The target is the Cyclic-phosphate processing Receiver domain-containing protein.

Target sequence: MELTKRLLFLDEIRYPIEAHHYTKQDIFLRKDWHIVRNYEQFVSRILEKGLPEMISFDHDLADEHYLNPDSQEFVEKTGYDCAKWLVEYCMDNYLDLPKFYCHSMNPVGKENIESLLKNFKNY

Starting binder: SLSYEEQLEIIKAKLKDLLYDFADLDTRPKFQGATPESEERLREMREEYAELFRMLREVYELYKEEQAARSGGGGANQ

Here is the predicted structure of the unmutated complex.
């Protein structure tokens, strides 16, 4: 009966099964992952459905920003921006952080996300 | 004296400033070479963050108790 997607997978392209292949984490074999592909979907999902049981983050969410050549900025939102938003959301609403994992293959991005979330969670 | 709500806003602002500084400082040493000074600074920032977060949670509990008391302990409240 359970169709509730209790887990949230943030990745521009991949599926949880692919993350399983290189992380070896059996959690990615679960069937209740909801997949979001960018920052806006990440925020909207949480605002609409509340905090999931667990979030798995990627860092690189966009290939590149050629949004508008005459635009003044390339607005690139990454998995780190999602994690930052999540921490601020939990702080502003006095909520505990959900369980988290970072499946990113970007070592700098992975470290940024893990450091941010671990420091918030442990306090 | 500050209200609990004012205290909460101040603590949140301090935490948000630390989140910005922490991310930059935490990442830079790991990819540019850690030093005893940068590791000590990171440890200090983690401790400050922990203390501010603890304070946030404690003040929030007091705020909730105050609101419940004002709402009329037992429904006499209007």
């Amino acid at each position: 009966m359970e169709l509730t997607k209790r887990l949230l997978f943030l990745d521009e392209i991949r599926y949880p099964i692919e993350a399983h292949h290189y992380t070896k984490q059996d959690i990615f074999l679960r069937k209740d992952w909801h997949i979001v592909r960018n920052y806006e979907q990440f925020v909207s999902r949480i605002l609409e459905k509340g905090l999931p049981e667990m979030i798995s983050f990627d860092h690189d969410l966009a290939d590149e920003h050629y949004l508008n050549p005459d635009s003044q900025e390339f607005v690139e939102k990454t998995g780190y921006d999602c994690a930052k938003w999540l921490v601020e959301y939990c702080m502003d609403n006095y909520l505990d952080l959900p369980k988290f994992y970072c499946h990113s293959m970007n070592p700098v991005g992975k470290e940024n996300i893990e450091s941010l979330l671990k420091n918030f969670k442990n306090y | 004296s500050l209200s609990y709500e004012e205290q909460l806003e101040i603590i949140k602002a301090k935490l948000k400033d630390l989140l910005y500084d922490f991310a930059d400082l935490d990442t830079r040493p790991k990819f540019q070479g850690a030093t005893p000074e940068s590791e000590e600074r990171l440890r200090e920032m983690r401790e400050e963050y922990a203390e501010l977060f603890r304070m946030l949670r404690e003040v929030y509990e007091l705020y909730k108790e105050e609101q419940a008391a004002r709402s009329g302990g037992g429904g006499a409240n209007q």

All structures and binding changes here were computed by a model that assessed predicted interfaces; none was measured.

The first mutant, K12W in the binder's first helix, gave a predicted loss in binding and was set aside. K12 had rested against the target's M91 and formed a salt bridge with its D92. With tryptophan, the model could not place the binder confidently. Losing the charge pair, adding a bulky ring, or both may have been responsible.

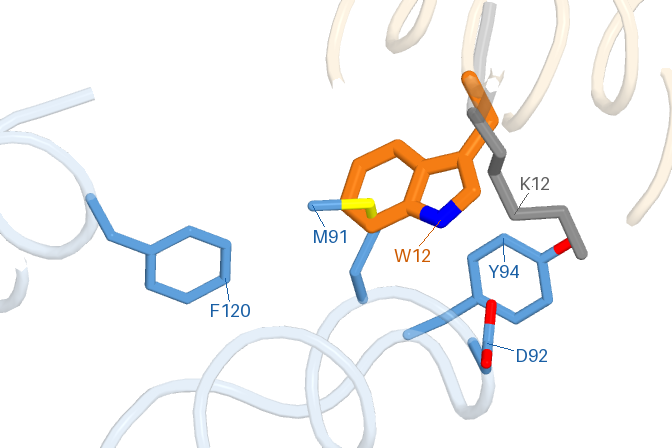
K12W laid onto the earlier pose, with the old side chain in gray, the new one in orange and target residues M91, D92, Y94 and F120 in blue. Each close-up shows one of several predicted models, with close polar atoms joined by dashes; some don't hold up in repeat predictions, and the text doesn't count them.

Combining K12F and L15I with F53L in the second helix also brought a predicted loss against the starting design. The binder's K12 and L15 had both touched the target's M91, while F53 lay against the target's F120 and Y123. No reliable pose emerged. The charge facing the target's D92 was gone again, but the other replacements could have mattered too.

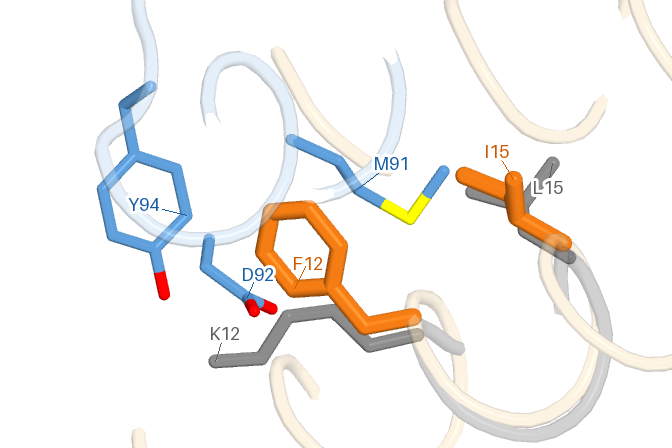
K12F and L15I laid onto the earlier pose, beside target residues M91, D92 and Y94.

R46E, in the second helix, left predicted binding about the same and was not kept. Arginine had hydrogen-bonded to the target's N119; glutamate leaned on that residue and bonded to the target's S115 instead. One polar contact may simply have stood in for another.

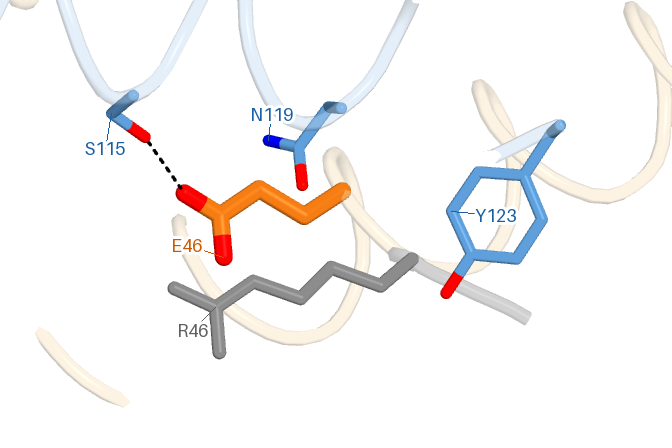
R46E with target residues S115, N119 and Y123.

Y20F, in the first helix, produced a predicted gain. Tyrosine had made no stable contact, whereas phenylalanine settled against the target's K84, E88 and L116, and the binder's K12 picked up the target's Y94. Lysine and glutamate have hydrocarbon stems beneath their charged tips, so together with leucine they plausibly offered a good surface for a nonpolar ring. This mutant became the best design so far.

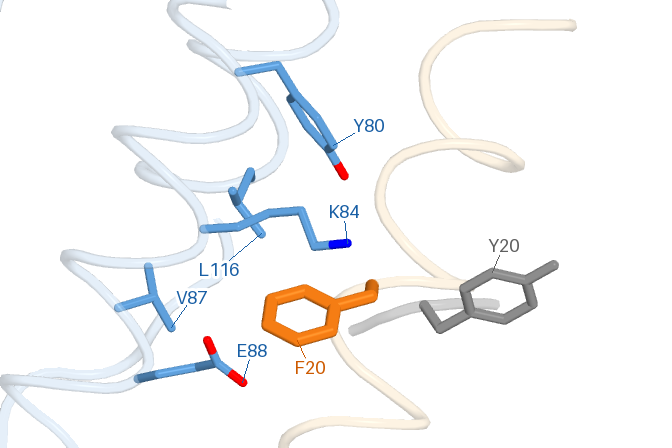
Y20F with target residues Y80, K84, V87, E88 and L116.

A mutant adding L19A, D26P and F31L, all in the first helix, suffered a large predicted loss. On the target, V87, L116, N119 and F120 had met the binder's L19; S115 had hydrogen-bonded to its D26; and P107, V108 and E111 had supported its F31. The new complex was too uncertain to interpret. Smaller side chains could have weakened the packing, and proline could have disrupted the helix.

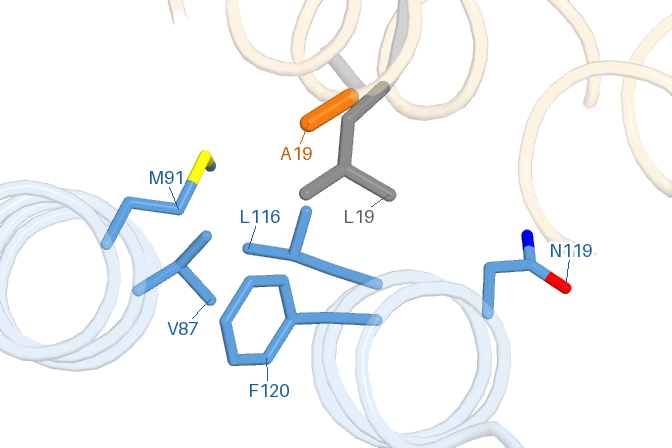
L19A with target residues V87, M91, L116, N119 and F120.

With Y49K in the second helix came a predicted gain. Tyrosine had rested on the target's F120. Lysine instead lay along the target's N119 and hydrogen-bonded to both its side chain and its backbone. A flexible hydrogen-bond donor seemed to suit this end of the target helix, even though the binder's L19 lost touch with the target's V87. Y49K joined Y20F in the best design so far.

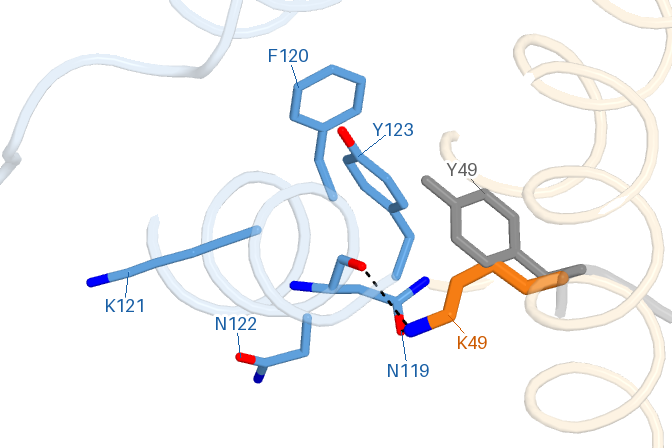
Y49K with target residues N119, F120, K121, N122 and Y123.

The first-helix pair K16M and F22L made little predicted difference and was dropped. Methionine gave up lysine's salt bridge to the target's D92, but kept contact with its E88 and M91 and reached its V87. Leucine touched the target's N119 as phenylalanine had, and the binder's D26 gained a hydrogen bond there. The new contacts may have offset those lost.

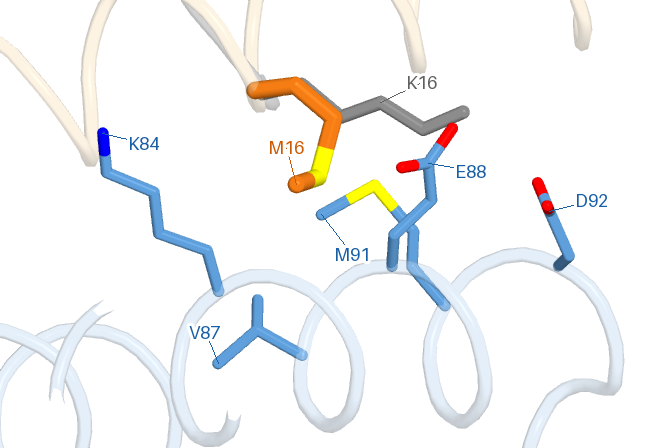
K16M with target residues K84, V87, E88, M91 and D92.

K30A, near the end of the first helix, caused a large predicted loss on its own. Lysine had lain against the target's E111 and formed a salt bridge with it; alanine made no lasting contact. The binder's neighboring F31 also came away from the target's P107 and V108, suggesting that the lysine anchored this whole end of the helix.

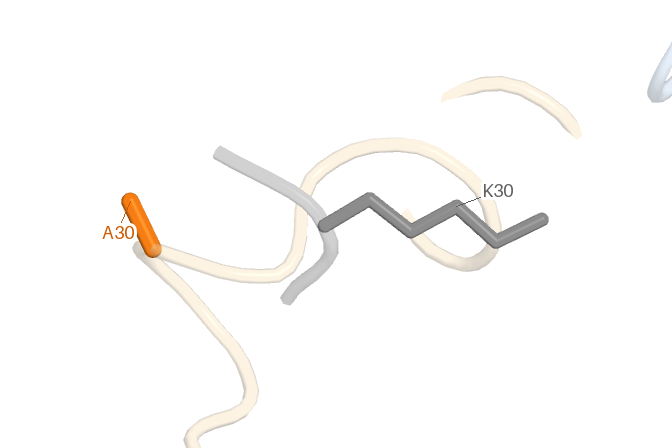
K30A, with the old binder laid onto the new pose and no target residue near enough to draw.

For R46Q in the second helix, predicted binding was essentially unchanged. In the best design so far, R46 no longer had a steady partner. Glutamine restored a hydrogen bond to the target's N119, and the binder's A23 met the target's Y80, but these contacts brought no clear benefit and arginine stayed.

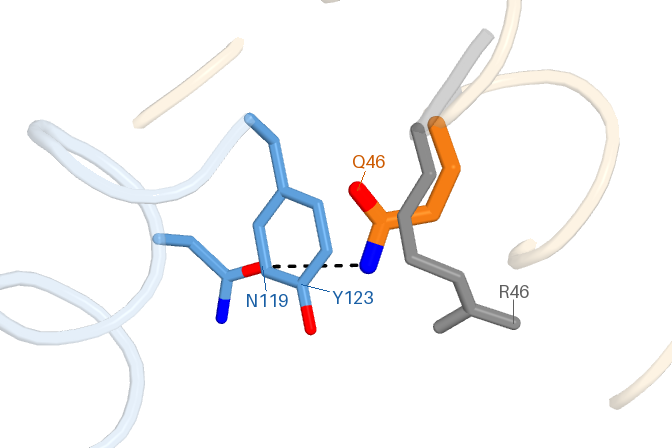
R46Q with target residues N119 and Y123.

Pairing F20L in the first helix with L56F in the second led to a large predicted loss. The binder's F20 had covered the target's K84, E88 and L116, while L56 had only grazed the target's Y94. Leucine may have been a poor substitute for the ring, or the new phenylalanine may have crowded its surroundings. The model offered no dependable pose to tell these apart.

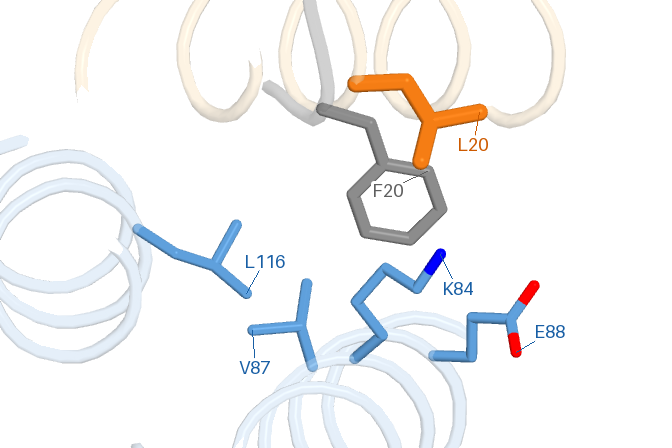
F20L laid onto the earlier pose, beside target residues K84, V87, E88 and L116.

F20Y, E61A and N77S together gave a predicted loss. The restored tyrosine kept the ring's contacts with the target's K84, E88 and L116 and even added a hydrogen bond to E88. Binder positions 61, in the second helix, and 77, in the tail, had no stable contact before or after. The contacts did not explain the loss, though it agreed with the earlier preference for phenylalanine at position 20.

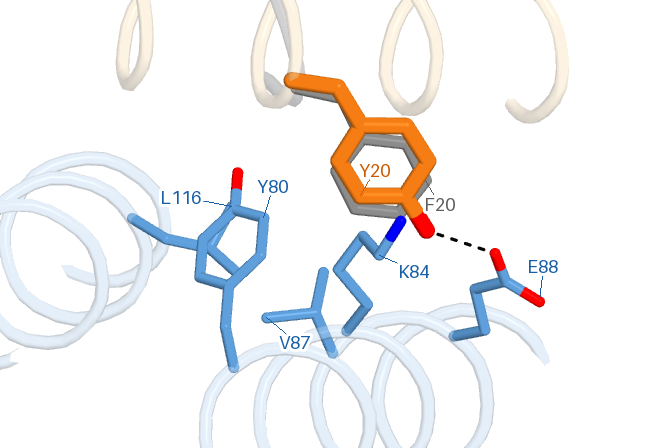
F20Y with target residues Y80, K84, V87, E88 and L116.

The mutant carrying A23D and D24Y in the first helix and F53Y in the second showed a large predicted loss, and its placement was uncertain. The binder's A23 had touched the target's L116, D24 had lacked a steady partner, and F53 had met the target's F120 and Y123. A charge beside leucine or a hydroxyl among aromatic rings could have been costly, but neither was tested alone.

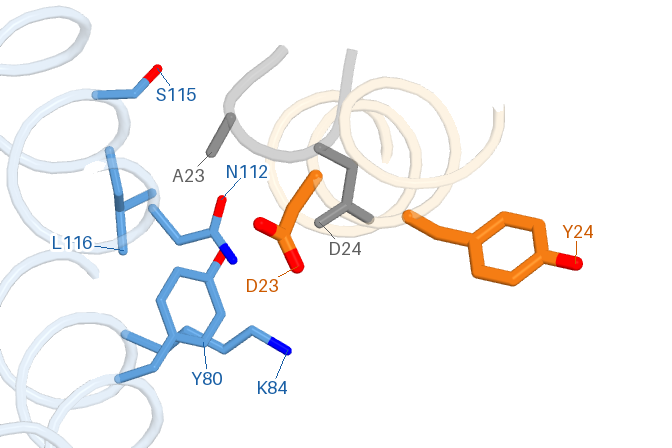
A23D and D24Y with target residues Y80, K84, N112, S115 and L116.

D26Y, F31E and F53M likewise ended in a large predicted loss, with no trustworthy pose. Replacing the binder's D26 removed a negative charge near the target's E111, but also the side chain that bonded to its S115. F31E put a new negative charge where a ring had met the target's P107, V108 and E111, and F53M removed another contacting ring. Any of these might have contributed.

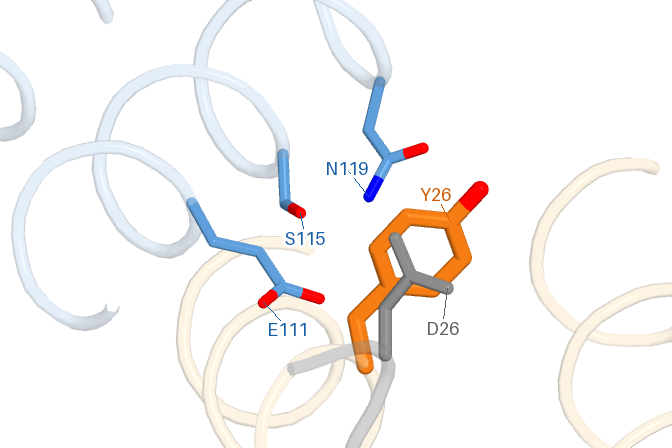
D26Y with target residues E111, S115 and N119.

When F20E, F22M and F53H were combined, the predicted loss was again large. The binder gave up rings that had faced the target's K84, E88 and L116, its N119, and its F120 and Y123, respectively, and the model found no convincing arrangement. Glutamate near the target's E88 may have been repelled, while histidine may have been too polar for the aromatic patch.

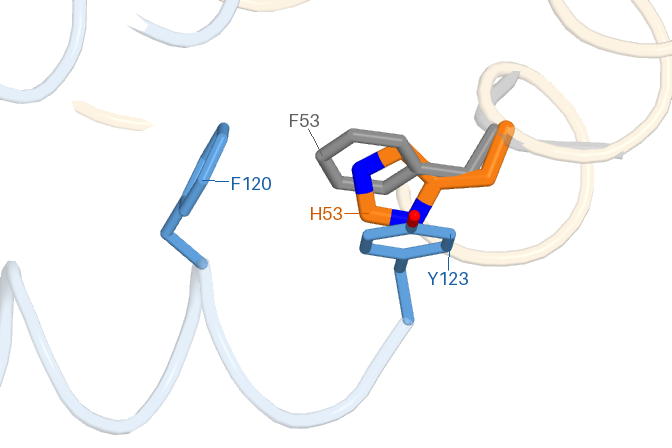
F53H laid onto the earlier pose, beside target residues F120 and Y123.

E65I, late in the second helix, yielded neither a predicted gain nor a loss and was not carried forward. Neither side chain engaged the target steadily, which probably explains why such a different chemistry was tolerated.

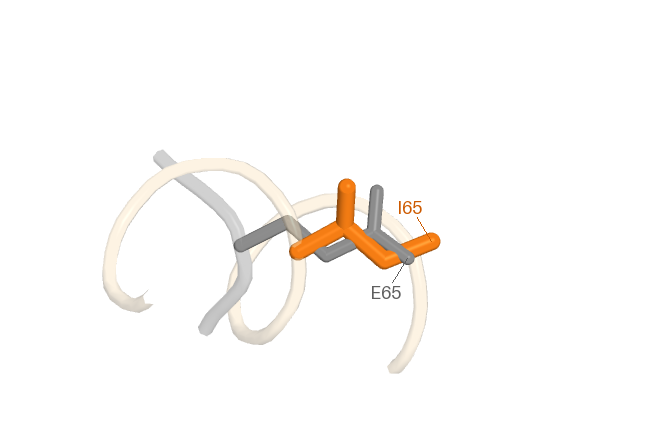
E65I, with no target residue near enough to draw.

F22Y and P29A in the first helix, together with P36E in the second, delivered a predicted gain. Tyrosine kept phenylalanine's contact with the target's N119, while positions 29 and 36 had no regular partner in either version. Elsewhere, the binder's D24 gained a hydrogen bond to the target's Y80, and its L8 left the target's Y94. Removing prolines may have steadied the helices, but no single replacement could be credited. All three entered the best design so far.

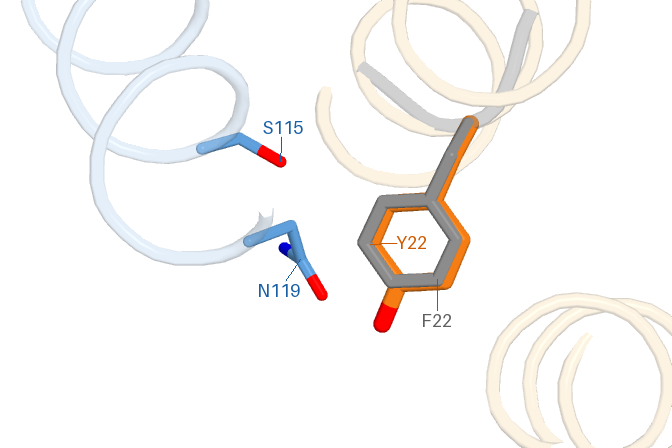
F22Y with target residues S115 and N119.

The second-helix replacements R46Q and R57D gave a predicted gain and were both kept. Glutamine hydrogen-bonded to the target's N119, where R46 had made no stable contact. R57 had leaned on the target's Y123, while aspartate found no partner. R46Q alone had been neutral in an earlier design, so R57D or the combination may have mattered, but the contacts did not show why.

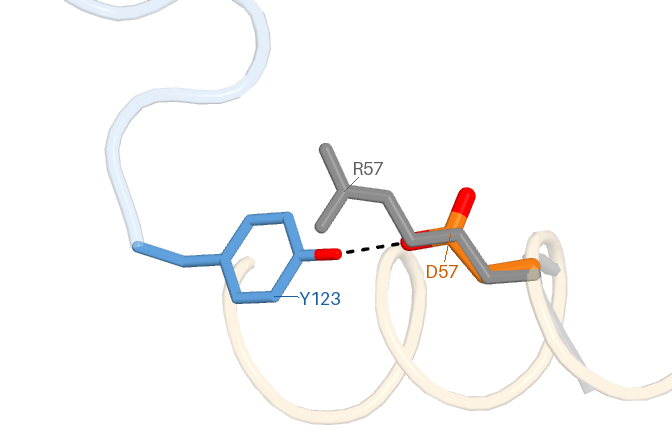
R57D with target residue Y123.

That mutant was the best design overall. It carried Y20F, F22Y, P29A, P36E, R46Q, Y49K and R57D, and showed a large predicted gain over the start, with a confidently modelled interface.

Final binder: SLSYEEQLEIIKAKLKDLLFDYADLDTRAKFQGATEESEERLREMQEEKAELFRMLDEVYELYKEEQAARSGGGGANQ

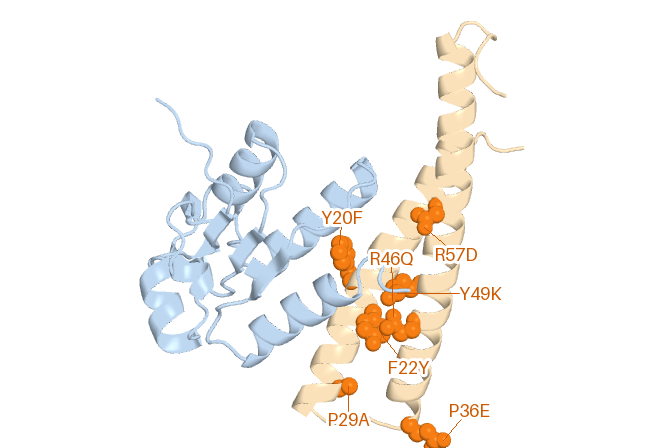
The final complex, with the target in pale blue, the binder in pale orange and side chains that differ from the start as orange spheres.

For this target, the predictions favor a first helix with a nonpolar middle flanked by positive charges. Lysines at binder positions 12 and 30 pair with the target's D92 and E111, and replacing either alone brought a predicted loss. Between them, phenylalanine is preferred at position 20, against the target's K84, V87, E88 and L116. On the second helix, lysine is favored over tyrosine at position 49, where it donates hydrogen bonds to the target's N119.

The predictions also support keeping the binder's L19, A23, F31 and F53 for nonpolar packing, using tyrosine at 22 and leaving out the prolines at 29 and 36, although that evidence comes only from combined replacements. Positions 46 and 65 appear more forgiving. The changes to avoid are removing the flanking lysines and, more tentatively, placing proline within the contacting helix or putting acidic side chains at positions 20, 23 and 31.